# Nanobody design against a DUF523 domain-containing protein

The target is a DUF523 domain-containing protein from Tissierellia bacterium.

Target sequence: MKLLISACLLGTPCRYNAEALKKINLYDFELYPLCPEILGGFPTPRPPSERQDKKVVNIRGEDVSEGFYLGAHAALDFMRKENIQMALLKENSPSCGVRSIYDGSFTGRKIKGRGIFTELLLENGYRVYSENQIEILKEELDEKKKKENQSGP

Starting nanobody, numbered sequentially: QVQLVESGGGLVQAGGSLRLSCAASGRTEYIQAMGWFRQAPGKEREFVAAINWSGGSTYYADSVKGRFTISRDNAKNTVYLQMNSLKPEDTAVYYCAAGLVGAGPSYTSLLFPYWGQGTQVTVSS

Structure prediction before any mutation:
Amino acid sequence: MKLLISACLLGTPCRYNAEALKKINLYDFELYPLCPEILGGFPTPRPPSERQDKKVVNIRGEDVSEGFYLGAHAALDFMRKENIQMALLKENSPSCGVRSIYDGSFTGRKIKGRGIFTELLLENGYRVYSENQIEILKEELDEKKKKENQSGP
Amino acid sequence: QVQLVESGGGLVQAGGSLRLSCAASGRTEYIQAMGWFRQAPGKEREFVAAINWSGGSTYYADSVKGRFTISRDNAKNTVYLQMNSLKPEDTAVYYCAAGLVGAGPSYTSLLFPYWGQGTQVTVSS
């Protein structure tokens, strides 16, 4: 089963719940670690960015939306070319947030919302999970294994 | 799809040198890092060295620091591993790997979706 994963969940520096990932064996997947922001032309490291409605602004006050949208579309193109149907993305990211994002004030405040890449994937019918939804992802894996064993009409 | 082709393996006496090459072809525009892993018989695959495409930062396993040098030729989409002062414990199949994100000080084989078929390096005493 192919799975696109936010690369920071695999040991690049970012804030995430590492114990949640221990609940699933990532070696059960054909993993494709990727960062939409790097595909959009941003360097590592880069100024922190937060989403403001349809725009993305970095901590210096610059509008960086174009790179975020370019990166999201490049990542979607990659998924299409590699026939990847599922993604495990980093919660609270302006690109990858699944249920929550920072609110654009750079104060640590979170709101319900989605990152640019997550929104694009959901609009195109892809399955998207965050590190906070590992149990749901595990259920999807177990259900696929059952279907492969049953070979039903 | 990315194809990785290794070359340069062989038999060498302890204290000798070998240079491994790995050429990348296919959809190489997404590659952000390349590197080398190795696997000795009965052991798990272990990290050897990696180099980032942007900036050229390099990383080495402690067991090879000072003896091995990773380098790249961007025009040829090729990475090299210069292995000097070889020891019998360096005997392994050496695999080239390519990743979609930059290598860092904390790296695992999970970060590399693309792998070559491997080239045997044998160091005799």

All structures and binding effects here are computed, and none of these binders has been made or measured.

## 1. R27Q and L111Y

What happens when the starting binder, the first baseline, takes R27Q in CDR1 and L111Y in CDR3?

Result: The pair is predicted to impair binding. In the baseline, Arg27 lies against target Lys81 and forms a salt bridge with target Glu82, while Leu111 meets target Leu10. The variant cannot be placed reliably, so either the lost charge or the added bulk could be responsible.

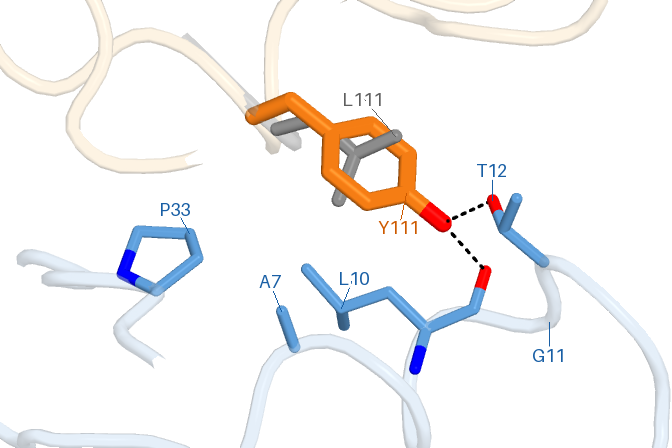
L111Y, with the old side chain gray, the new one orange, and target residues including Leu10 and Pro33 blue. In every panel, a dashed line is a polar contact in that particular model; the text counts only contacts that most of the models share.

## 2. Y114L

Can leucine replace the binder's CDR3 tyrosine in Y114L?

Result: This mutation is computed to be strongly unfavorable. Binder Tyr114 rests against target Tyr32, and the leucine variant has no dependable binding geometry. A broad aromatic ring probably covers the target's tyrosine better than a smaller, branched side chain.

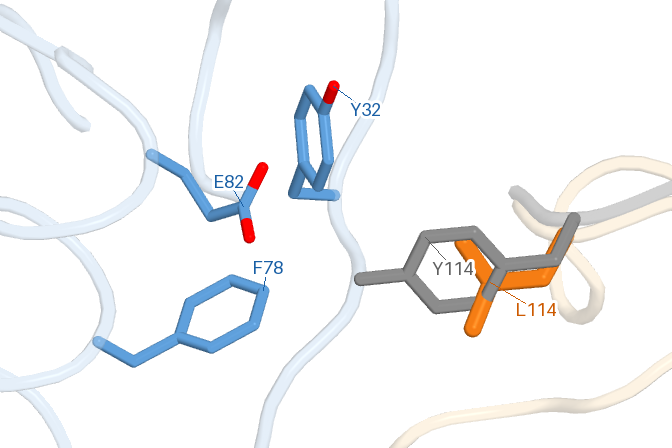
Y114L beside target Tyr32, Phe78 and Glu82.

## 3. R27E, Y30W, L100M and S106T

How does the binder fare with R27E and Y30W in CDR1 plus L100M and S106T in CDR3?

Result: The variant is expected to be a weaker binder. In the baseline, Tyr30 hydrogen-bonds to target Asp77 and contacts Phe78, Leu100 nestles against target Tyr32, Pro33 and Phe78, and Ser106 grazes target Gly11. The new contacts are uncertain. Losing the tyrosine hydroxyl or putting Glu27 near target Glu82 could contribute.

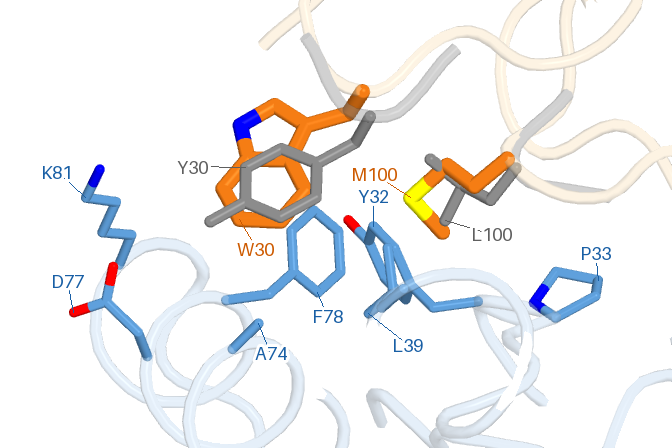
Y30W and L100M with target Tyr32, Asp77 and Phe78.

## 4. V101Y, L110E, L111N and P113G

What follows from changing the binder's CDR3 with V101Y, L110E, L111N and P113G?

Result: Together they are predicted to destabilize the complex severely. The original residues make nonpolar contacts: Val101 with target Ala7 and Leu34, both leucines with target Leu10, Leu110 also with target Tyr27, and Pro113 with target Tyr32 and Pro33. No clear arrangement emerges for the variant. Polar replacements plausibly suit this hydrophobic surface poorly, and glycine may loosen the loop.

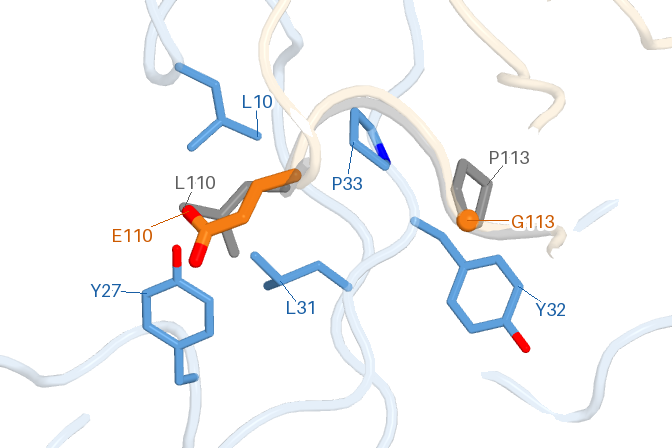
L110E and P113G, laid onto the baseline's pose, near target Leu10, Tyr27, Tyr32 and Pro33.

## 5. G102P

What does G102P do in the binder's CDR3?

Result: It is predicted to improve binding, and the variant becomes the baseline. Gly102 has no consistent partner, whereas Pro102 sits against target Ile38. The ring adds nonpolar contact and may also help by restricting the backbone.

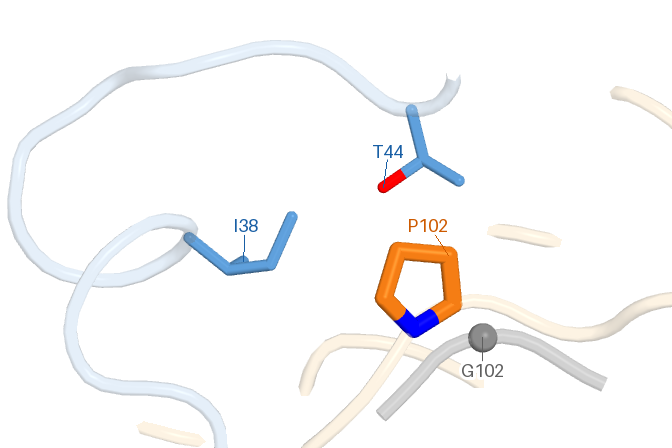
G102P near target Ile38 and Thr44.

## 6. Q32N and L100S

How does the binder respond to Q32N in CDR1 with L100S in CDR3?

Result: A much weaker binder is expected. Baseline Gln32 contacts target Ile38, and Leu100 contacts target Tyr32 and Phe78. Where the replacements sit is unresolved, but both are shorter, and polar serine seems a poor partner for two aromatic rings.

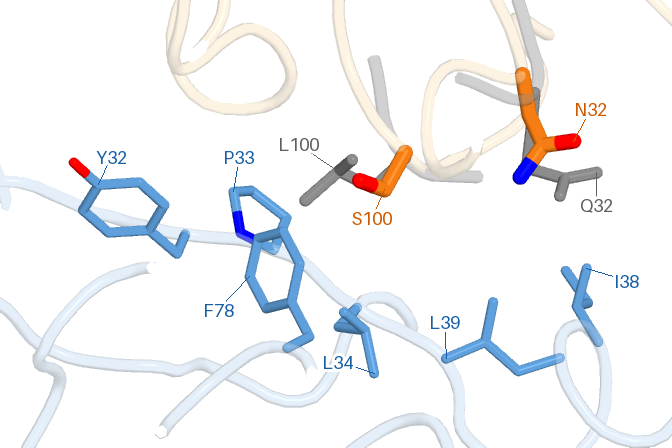
L100S and Q32N with target Tyr32, Ile38 and Phe78.

## 7. R27D, E29Y, S106V and L111F

What comes of the binder's R27D and E29Y in CDR1 alongside S106V and L111F in CDR3?

Result: The combination is computed to be unfavorable. Asp27 forms a salt bridge with target Lys81 but brings negative charge near target Glu82, formerly the arginine's partner. Tyr29 loses the glutamate's faint contact with target Lys81, Val106 skims target Pro13 instead of Gly11, and Phe111 still meets target Leu10. Repulsion may contribute to the loss, which comes despite a new hydrogen bond from binder Tyr114 to target Glu82.

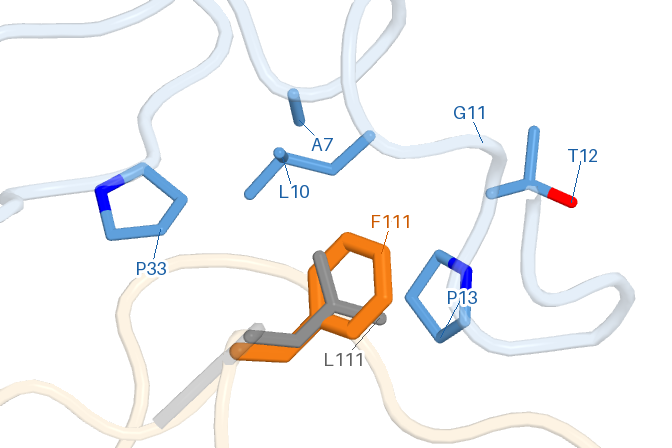
L111F near target Leu10, Gly11 and Pro13.

## 8. S54R and S106G

What is the effect of S54R in the binder's CDR2 with S106G in CDR3?

Result: The pair is predicted to stabilize the complex, and both mutations join G102P in the baseline. Unlike serine, the long Arg54 just reaches target Ile38, Gly41 and Phe42, while Gly106 gives up a marginal contact with target Gly11. Either the added reach or a freer backbone could account for the gain.

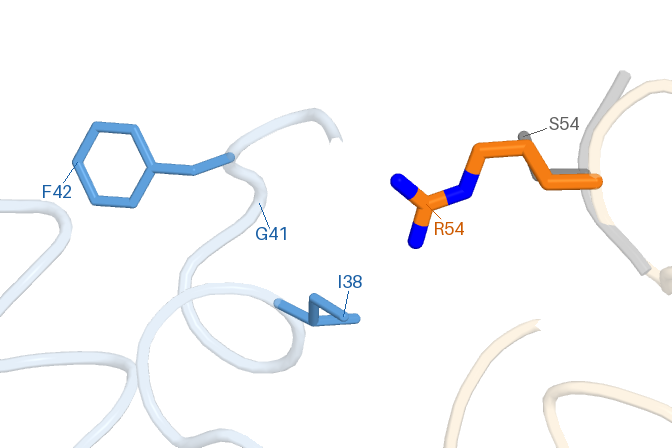
S54R beside target Ile38, Gly41 and Phe42.

## 9. I31V and Y107M

How do I31V in CDR1 and Y107M in CDR3 affect the binder?

Result: Predicted binding is essentially unchanged, so the baseline stays. Neither position engages the target consistently before or after mutation, which probably explains the tolerance.

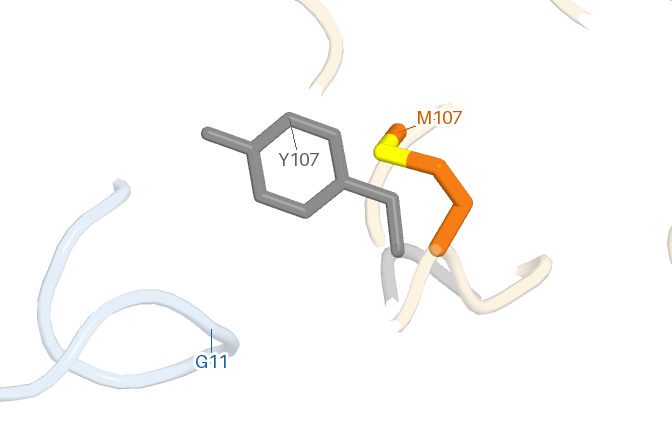
Y107M with target Gly11.

## 10. I31V

What does the binder's I31V do alone?

Result: It is computed to be about neutral and is not kept. Neither isoleucine nor valine holds a target contact here. This suggests that the previous variant hides no large, opposing effects.

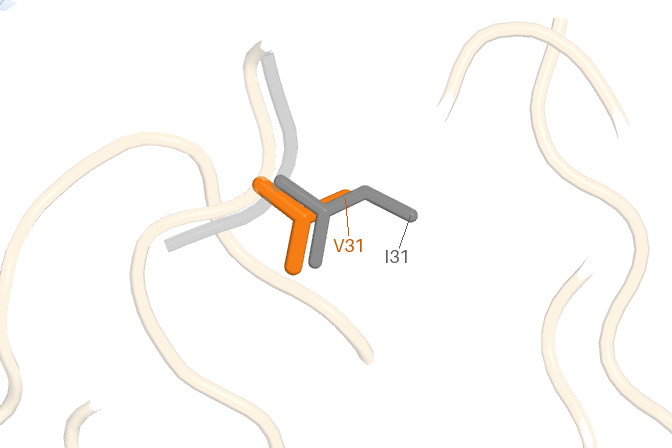
I31V, with no target residue close enough to draw.

## 11. L100G

What happens when L100G removes a side chain from the binder's CDR3?

Result: The mutation is predicted to impair binding greatly. Leu100 fits against target Tyr32 and Phe78, whereas Gly100 only brushes target Pro33 and Leu34. Binder Arg27 also loses its salt bridge to target Glu82 and approaches the like-charged Lys81. New contacts, from binder Val101 to target Pro33 and binder Leu110 to target Leu31, do not compensate. The leucine appears to be a hydrophobic anchor that also positions other parts of the interface.

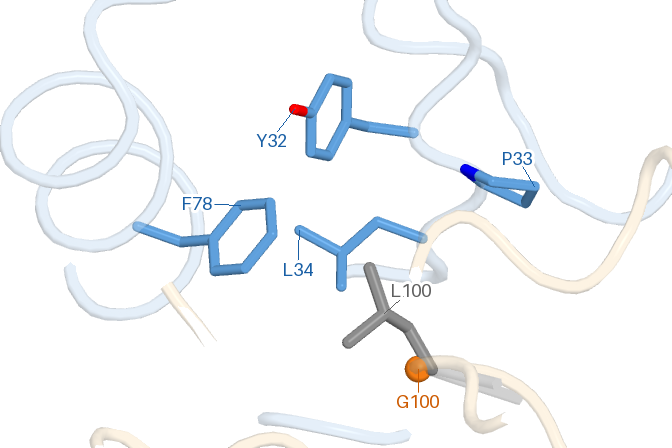
L100G among target Tyr32, Pro33, Leu34 and Phe78.

## 12. R27E and Y114H

Where does R27E in CDR1 with Y114H in CDR3 leave the binder?

Result: This variant is expected to be a far weaker binder. Baseline Arg27 contacts target Lys81, hydrogen-bonds to its backbone and pairs with target Glu82, while Tyr114 meets target Tyr32. The variant's placement is uncertain. Charge reversal and a smaller, more polar ring are both plausible causes.

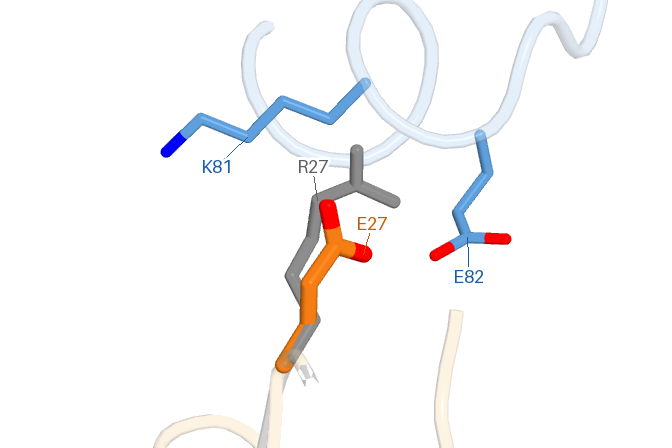
R27E, laid onto the baseline's pose, beside target Lys81 and Glu82.

## 13. Q32L, A33V, W53L and G55D

How does the binder handle Q32L and A33V in CDR1 with W53L and G55D in CDR2?

Result: The set is computed to be favorable, and all four mutations enter the baseline. Leu32 trades glutamine's firmer contact with target Ile38 for light touches on Ile38 and Leu39. The other three positions have no lasting target contact before or after.

Elsewhere, binder Tyr30 gains packing against target Ala74 and Asp77, and binder Arg54 hydrogen-bonds to the backbone of target Ile38. Target Glu82 loses its hydrogen bond with the binder's Gln1 backbone and its salt bridge with binder Arg27, and binder Pro113 leaves target Pro33. The loops may settle differently, but no single mutation can be credited.

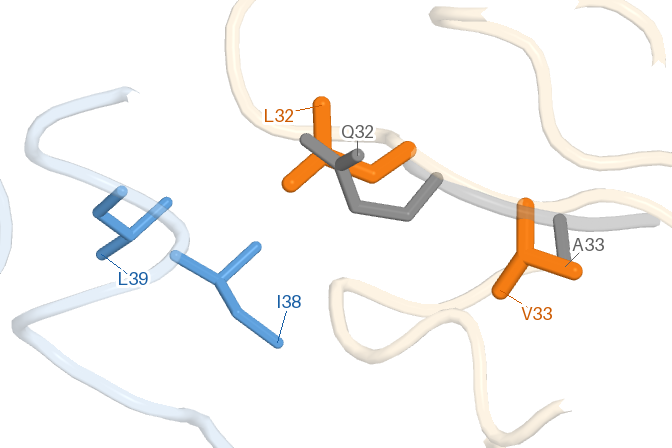
Q32L and A33V near target Ile38 and Leu39.

## 14. L100Y, L110T, L111Q and Y114F

What do L100Y, L110T, L111Q and Y114F do together in the binder's CDR3?

Result: They are predicted to destabilize the complex substantially. In this baseline, Leu100 contacts target Leu34 and Phe78, Leu110 and Leu111 cover target Leu10, and Tyr114 meets target Tyr32 while hydrogen-bonding to target Glu82. The new contacts cannot be assigned. Crowding at position 100, reduced hydrophobic surface and the missing hydroxyl at 114 could each matter.

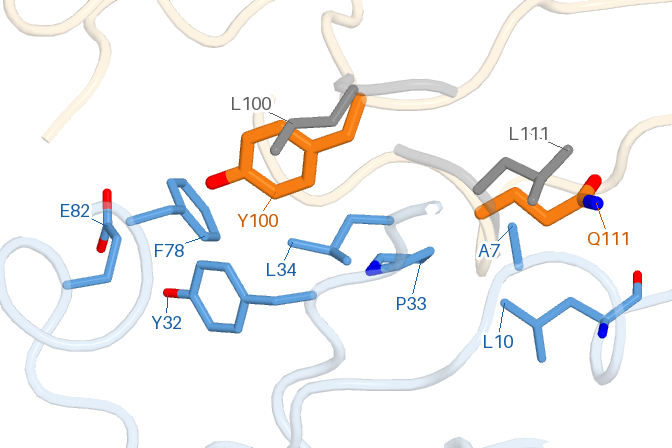
L100Y and L111Q, laid onto the baseline's pose, with target Leu10, Leu34 and Phe78.

## 15. L111Y

How does the binder's CDR3 mutation L111Y fare by itself?

Result: It is predicted to impair binding, and the baseline stands. Tyr111 keeps the leucine's contact with target Leu10 and adds hydrogen bonds to the backbone of target Leu10 and Gly11. These contacts do not explain the loss, but they show that extra hydrogen bonds need not improve a prediction.

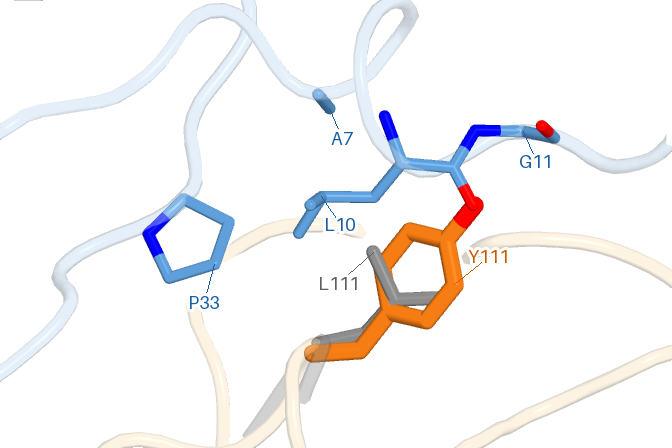
L111Y beside target Ala7, Leu10, Gly11 and Pro33.

## The best design

Variant 13 is best overall, carrying Q32L, A33V, W53L, S54R, G55D, G102P and S106G. It is expected to be a much stronger binder than the starting design, and its interface is modelled with confidence.

Final sequence: QVQLVESGGGLVQAGGSLRLSCAASGRTEYILVMGWFRQAPGKEREFVAAINLRDGSTYYADSVKGRFTISRDNAKNTVYLQMNSLKPEDTAVYYCAAGLVPAGPGYTSLLFPYWGQGTQVTVSS

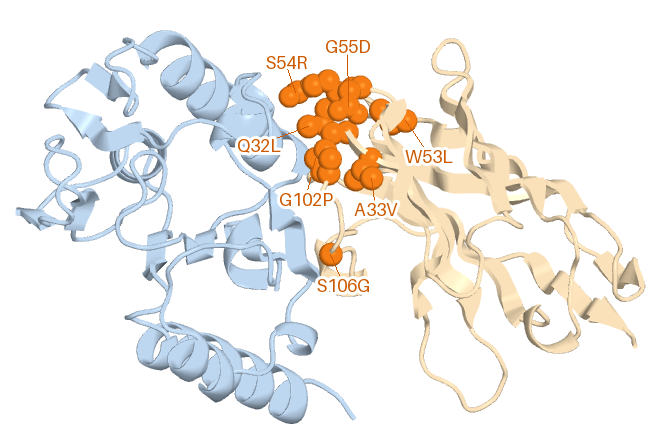
The final complex, with the target pale blue, the binder pale orange and side chains that differ from the start as orange spheres.

## What this target wants from a binder

The predictions favor a largely hydrophobic CDR3. Single mutations give the clearest evidence: leucine at binder position 100 against target Phe78 and Leu34, tyrosine at 114 against target Tyr32 and Glu82, proline at 102 against target Ile38, and leucine over tyrosine at 111 against target Leu10. Binder Val101, Leu110 and Pro113 extend this nonpolar surface, though they are changed only in groups.

Around that core, the favored design sets Tyr30 against target Ala74, Asp77 and Phe78, Arg54 at the backbone of target Ile38, and Arg27 and Glu29 at target Lys81. Binder positions 31 and 107 tolerate the replacements tried.

The predictions argue against stripping the side chain from binder position 100 or the aromatic ring from 114. Less directly, they discourage polar replacements for the CDR3 leucines and acidic residues at binder position 27 near target Glu82, although the best design does without a salt bridge between those two positions.